Tuning a minibinder against an ArsR family regulator

The starting design was a helical minibinder of 83 residues, lying with its first two helices against a largely helical patch of an ArsR family transcriptional regulator. Every structure and binding outcome here was computed, not measured.

Target: MIVVPDKTMKLKYSIIGAGSRILKELDTPQTVSSLWEKVRHSDEVGTFDKYVLILDFLYALGLIEFKEGLLKKVNKNDKEGQMR

Starting design: SSESRITILELLLSIVAVALELLSAVSSRLSLETRLEFGAMVGAKIRDIKKRFAGEEEISEEEAERTLREIKEALAEFLREKQ

Co-folded model of the target and the binder:
């Protein structure tokens, strides 16, 4: 059995990398639009479509939350923010 | 094999990757509103997965593949209807 590189694997790494960049730029609570303006020129994030899907991913992981119209990082001490 | 295990993290990452692959193939033919609706749908599917597998860190590879296939089909159908 020959192991063939999975094209989806490259995409998965790209999503992880862009997610890390988005988290770095989310240093203070801010709107989706404000954060987009900070990351839109990054080759890692690429497109608005990708940005939106990565936000879904980060939200699902419990790494960000949306509260009162603002995105914010989940504090490690916030026991309700953890997916695990 | 049925003994292989997939983390919920890997399942969620796979869902997002599949969603992006599907959307990228057709996004130039869709309105911004439709692309945002697709994003919301993906978010809803991911939330359903978190609820379905609450309390679990891993599931069987078979269950993960079935779940991913079901979600991919639902997402692809949405996109076909909007084109």
């Amino acid at each position: 059995m020959i192991v063939v590189p999975d094209k989806t694997m490259k995409l998965k790494y790209s999503i992880i990398g862009a997610g890390s960049r988005i988290l770095k730029e989310l240093d203070t609570p801010q709107t989706v639009s404000s954060l987009w303006e900070k990351v839109r020129h990054s080759d890692e994030v690429g497109t608005f479509d990708k940005y939106v899907l990565i936000l879904d991913f980060l939200y699902a992981l419990g790494l960000i939350e949306f509260k009162e119209g603002l995105l914010k990082k989940v504090n490690k001490n916030d026991k309700e923010g953890q997916m695990r | 094999s049925s003994e292989s295990r997939i983390t919920i993290l890997e399942l969620l990452l796979s869902i997002v990757a599949v969603a992006l692959e599907l959307l990228s193939a057709v996004s130039s033919r869709l309105s911004l509103e439709t692309r945002l609706e697709f994003g919301a749908m993906v978010g809803a599917k991911i939330r359903d997965i978190k609820k379905r597998f609450a309390g679990e860190e891993e599931i069987s590879e078979e269950e993960a593949e079935r779940t991913l296939r079901e979600i991919k089909e639902a997402l692809a159908e949405f996109l076909r209807e909007k084109q």

On binder helix 1, L9, L12, L13 and V16 gathered around target F57, while A17 and L20 met target L11. On helix 2, R35 formed a salt bridge with target D49, I46 rested against target D56 and A60, and R47 lay on target Y59. A script chose the mutations, and each candidate was compared with its parent sequence, the best design up to that point.

The first candidate carried S14N and R47L, and the predicted consequence was a gain in binding. N14 kept serine's hydrogen bond to target K12, while L47 covered target A60 as well as Y59. Binder E21 also reached target L11, and E61 on helix 3 reached target M1 and I2. Leucine may suit its nonpolar neighbors better than arginine, though neither mutation was tested alone. Both entered the parent sequence.

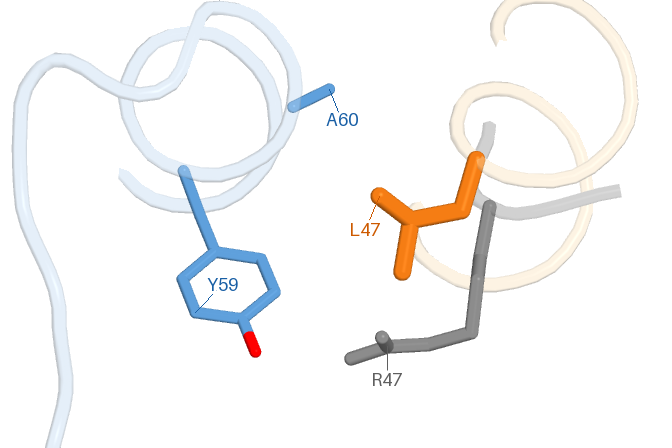
R47L, with the old side chain in gray, the new one in orange, and target Y59 and A60 in blue. The close-ups each come from a single predicted structure, whose polar contacts are dashed; the text follows the consensus of the predictions, so the two can differ.

Under L13Q and L23M, predicted affinity fell sharply. L13 had touched target K12, I15, I16 and F57, but glutamine kept only the last two. M23 stayed against target D49, as leucine had. A polar amide in a greasy patch seems the likelier cause.

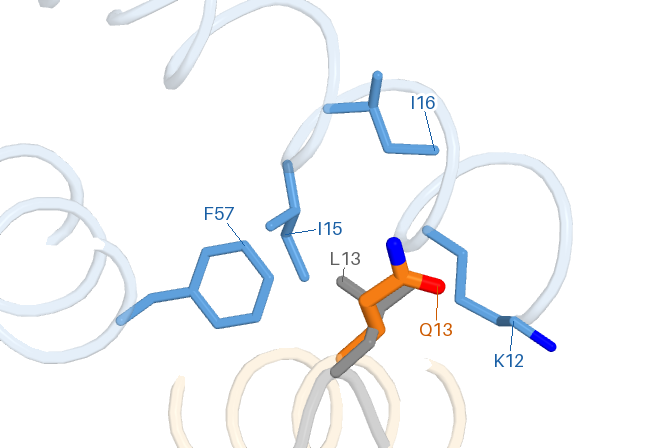
L13Q beside target K12, I15, I16 and F57.

Binding after L12Q and V16L was predicted to be far weaker. L12 had leaned on target F57, and V16 on target I15, L53 and F57. The candidate could not be placed reliably, so lost hydrophobic contact at 12 and crowding at 16 are only possibilities.

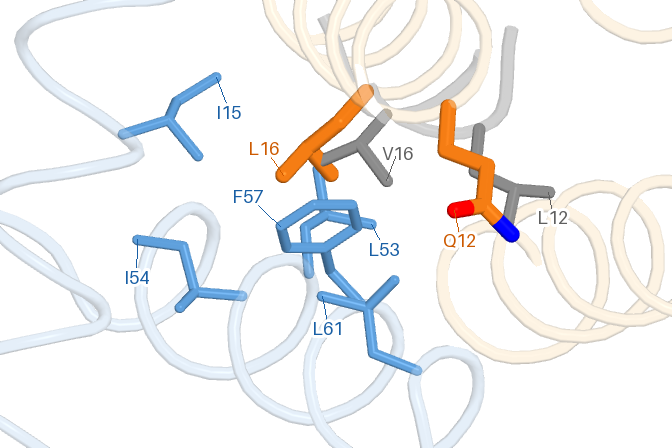
V16L and L12Q near target I15, L53 and F57.

When A17V was modeled, the complex was essentially unaffected. Valine kept alanine's contact with target L11 and added K12, while binder E21 and E61 lost contacts, perhaps offsetting that addition. The parent sequence stayed as it was.

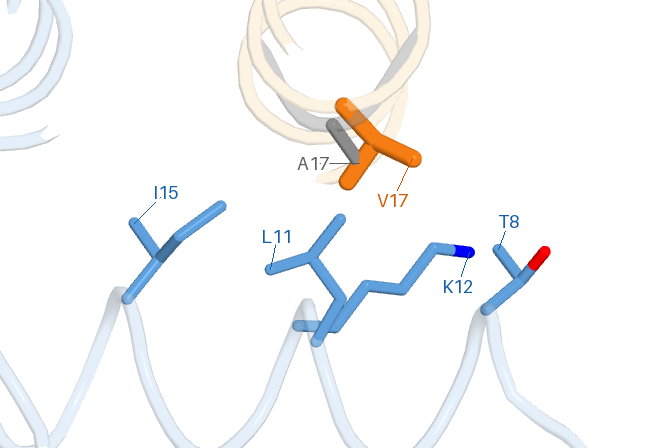
A17V among target T8, L11, K12 and I15.

For L9N, the predicted result was a large loss of binding. Leucine had sat against target F57 and L61, and with asparagine no dependable arrangement emerged. A small polar side chain is probably a poor partner for those hydrophobic residues.

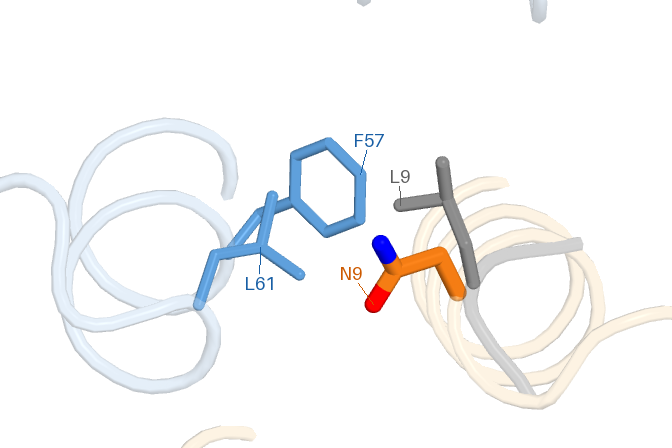
L9N overlaid on the parent's pose, with target F57 and L61.

With R35H and L47V, computed affinity dropped steeply, and the binder's placement became uncertain. Histidine, shorter and mostly neutral, would struggle to replace arginine's salt bridge to target D49. Valine might not span target Y59 and A60 as leucine had. Either could be responsible.

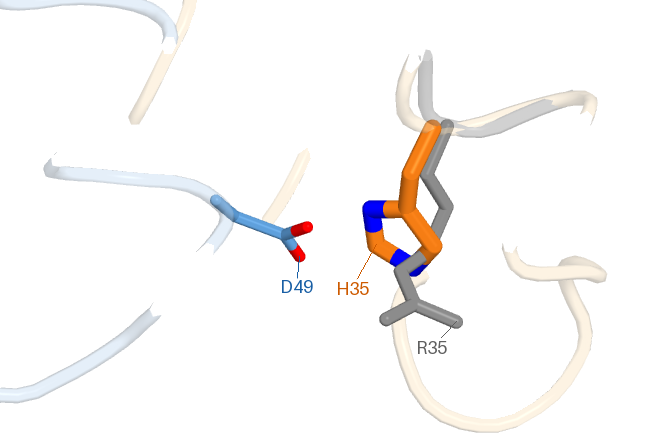
R35H overlaid on the parent's pose, with target D49.

Predicted binding after L9Y was much weaker. There was no trustworthy pose to show what replaced leucine's contacts with target F57 and L61. Tyrosine's bulk or its polar hydroxyl might have fitted poorly there.

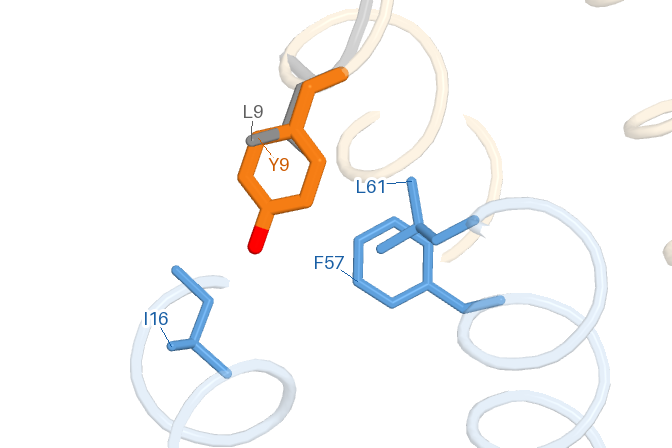
L9Y overlaid on the parent's pose, with target I16, F57 and L61.

Modeling I46Y strongly destabilized the complex. Tyrosine kept isoleucine's contacts with target D56 and A60 and added F57, but the binder shifted. Its G43 backbone lost a hydrogen bond to target D56, and its L47 left target Y59. The ring was probably too large for this spot.

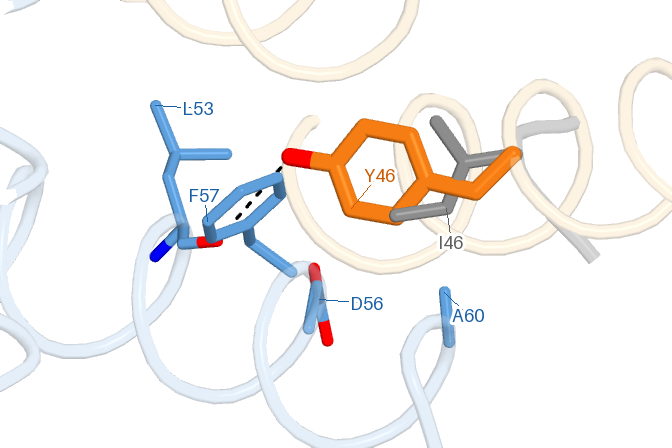
I46Y with target L53, D56, F57 and A60.

The next candidate, I46K, brought a large predicted loss. Lysine might have been expected to pair with target D56, but no convincing complex formed. Isoleucine's nonpolar contact with target D56 and A60 apparently mattered more than a complementary charge.

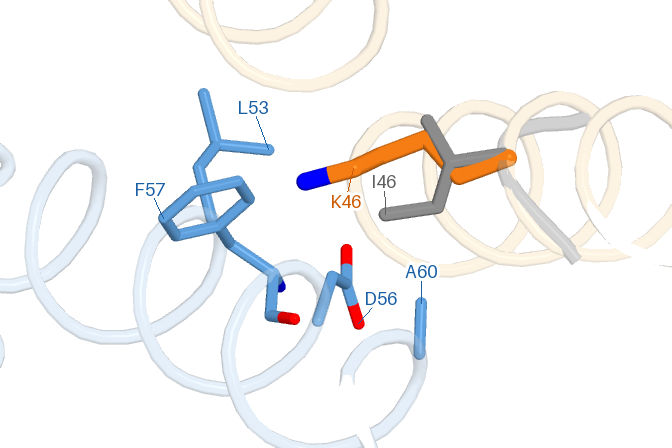
I46K overlaid on the parent's pose, with target D56, F57 and A60.

Under E21S and E61V, predicted affinity went down. E21 had hydrogen-bonded to target T8 and touched L11, both of which serine only grazed. E61 had hydrogen-bonded to the backbone of target M1 and I2, whereas valine made no lasting contact. These outlying polar interactions may have helped, although their effects were not separated.

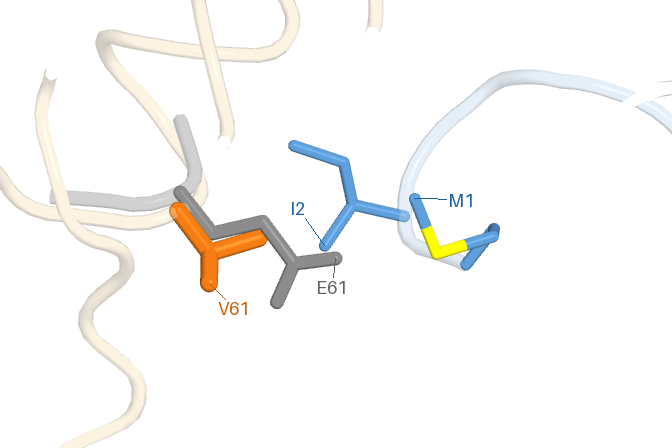
E61V near target M1 and I2.

Binding after N14D and M41F was predicted to be about the same. The hydrogen bond from position 14 to target K12 became a salt bridge, and neither residue at 41 engaged the target consistently. That lysine seemed to accept a neutral or an acidic partner. Neither mutation was kept.

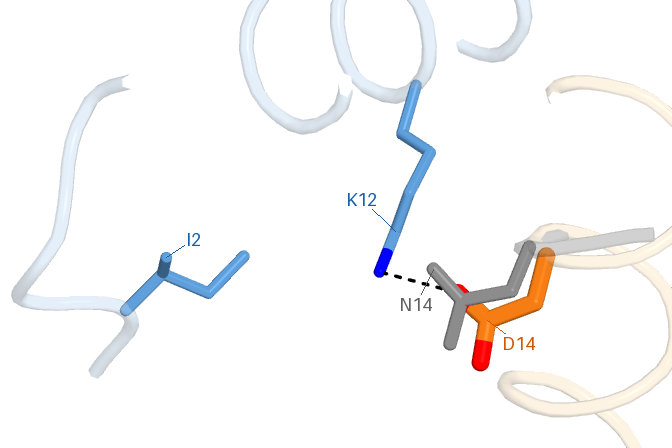
N14D with target I2 and K12.

When A17P and E65Q were modeled, the complex was greatly destabilized. Proline touched target T8 and I15 in addition to alanine's partner L11, while Q65 lost glutamate's hydrogen bond to the backbone of target I2. Proline lacks the backbone NH that helps hold a helix together, so strain in helix 1 is a plausible contributor.

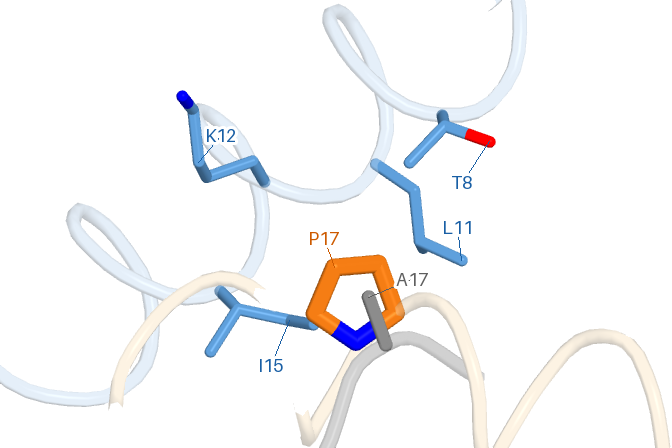
A17P among target T8, L11, K12 and I15.

The pair A17L and L36M produced a predicted loss. L17 extended beyond target L11 to K12 and I15, and M36 kept leucine's contact with target F48. Binder E21 and E61 lost contacts, but they had also done so with A17V at no net cost, so the contacts do not clearly explain this result.

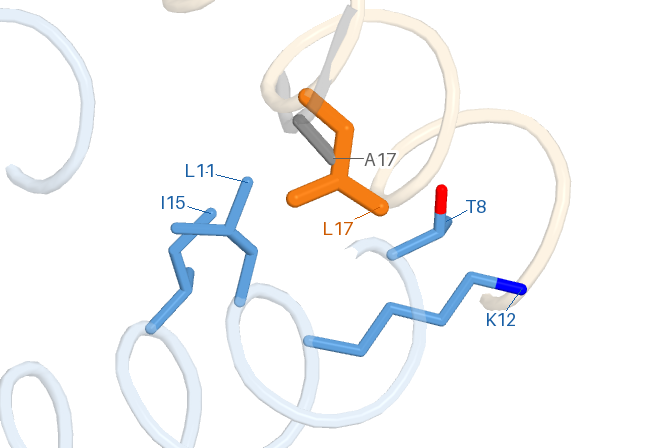
A17L beside target T8, L11, K12 and I15.

Under I46L, predicted affinity went up. Leucine touched the same target residues, D56 and A60, and helix 3 actually lost contacts with target M1 and I2. The contacts alone do not explain the gain, though leucine's different branching may fit better, and it generally favors helices. I46L joined the parent sequence.

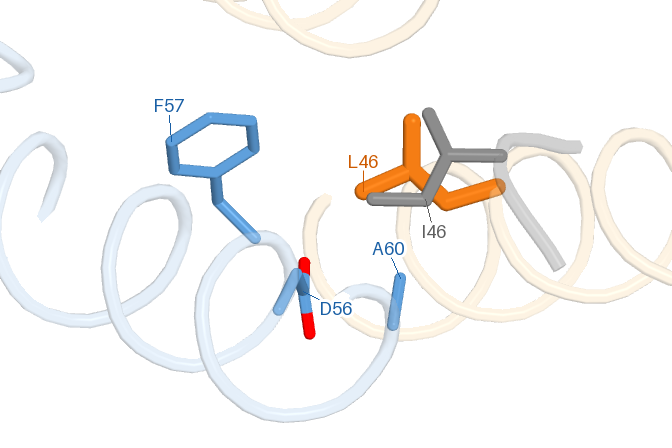
I46L with target D56, F57 and A60.

Binding after L9F and A17V was predicted to be stronger. F9 kept leucine's partners, target F57 and L61, and V17 again added target K12 to L11. A17V alone had been neutral in an earlier parent, which points toward phenylalanine without proving it. The result also suggests that tyrosine's trouble at 9 was its hydroxyl rather than its ring. Both mutations were carried forward.

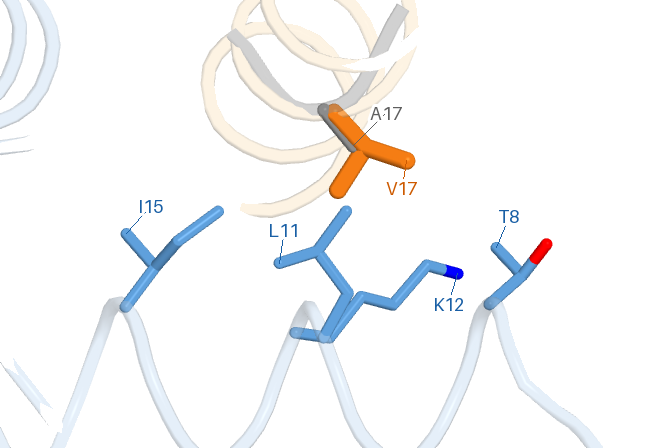
A17V with target T8, L11, K12 and I15.

Modeling F9N with L46M destabilized the complex. N9 held on to target L61 but lost F57, while M46 added target F57 to D56 and A60. Together with the earlier L9N result, this suggests that position 9 needs a hydrophobic side chain, although methionine may share the blame.

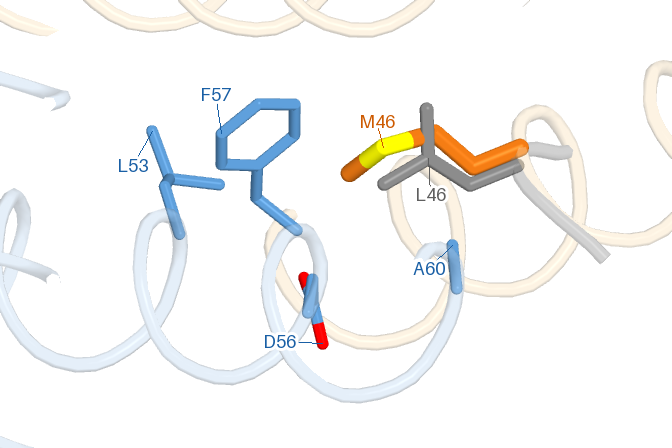
L46M beside target L53, D56, F57 and A60.

For L12T and L20M, the computed consequence was a large loss. Threonine still touched target F57, and M20 added target I15 and I54 to L11, K50 and L53. However, binder L47 and K50 both let go of target A60. New contacts along helix 1 may have come at the expense of seating helix 2.

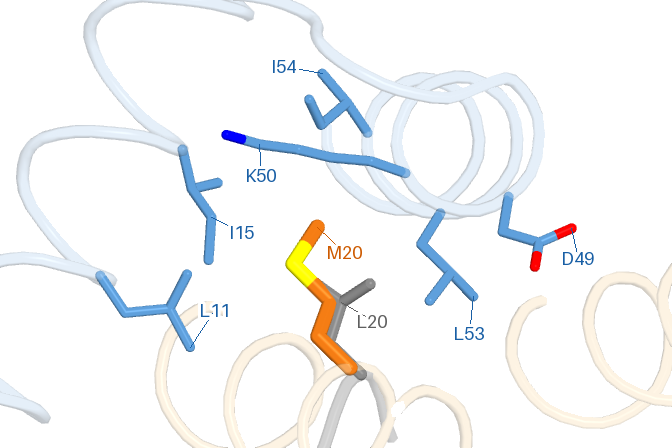
L20M among target L11, I15, K50, L53 and I54.

Under E21L and L23M, predicted affinity held steady. L21 settled against target L11, which glutamate only brushed in this parent, and M23 kept the contact with target D49. Neither was adopted, but the tolerance of L23M here suggests that L13Q drove the earlier loss.

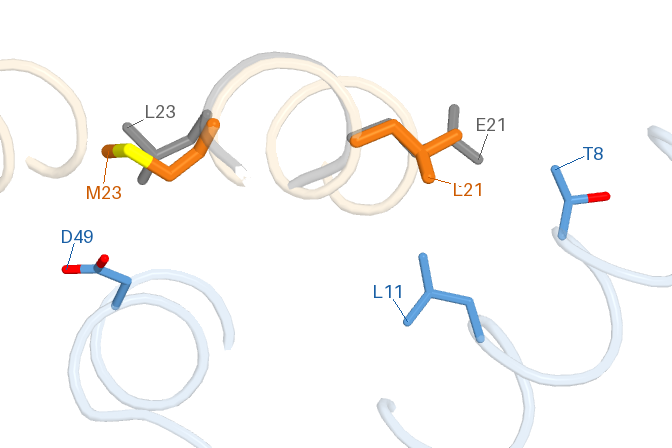
E21L and L23M with target T8, L11 and D49.

The best design therefore carried L9F, S14N, A17V, I46L and R47L. It had a confidently modeled interface and was predicted to bind far better than the starting design.

Final design: SSESRITIFELLLNIVVVALELLSAVSSRLSLETRLEFGAMVGAKLLDIKKRFAGEEEISEEEAERTLREIKEALAEFLREKQ

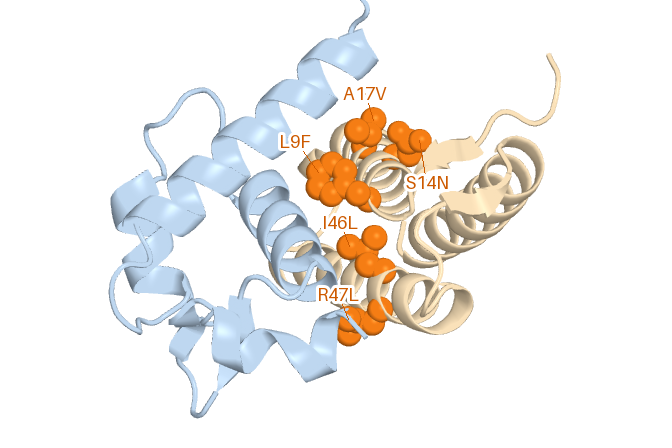
The final complex, with the target in pale blue, the binder in pale orange, and side chains changed from the start as orange spheres.

For this target, the predictions favor a hydrophobic face on binder helix 1. Its F9, L12, L13 and V16 surround target F57, with L20 against target L11 and L53 and a small residue, alanine or valine, at 17. Asparagine or aspartate at 14 can partner target K12. On helix 2, they favor leucines at 46 and 47 over target D56, Y59 and A60, while retaining binder R35's salt bridge to target D49 and binder K50's hydrogen bond to the backbone of target A60.

The predictions argue against asparagine or tyrosine at binder position 9, and tyrosine or lysine at 46. Less directly, since these came in pairs, they discourage polar residues at 12 and 13 and proline at 17. Touching more of the target was no guarantee of better predicted binding, so the safer choice appears to be a nonpolar side chain that fits its site and leaves both helices seated.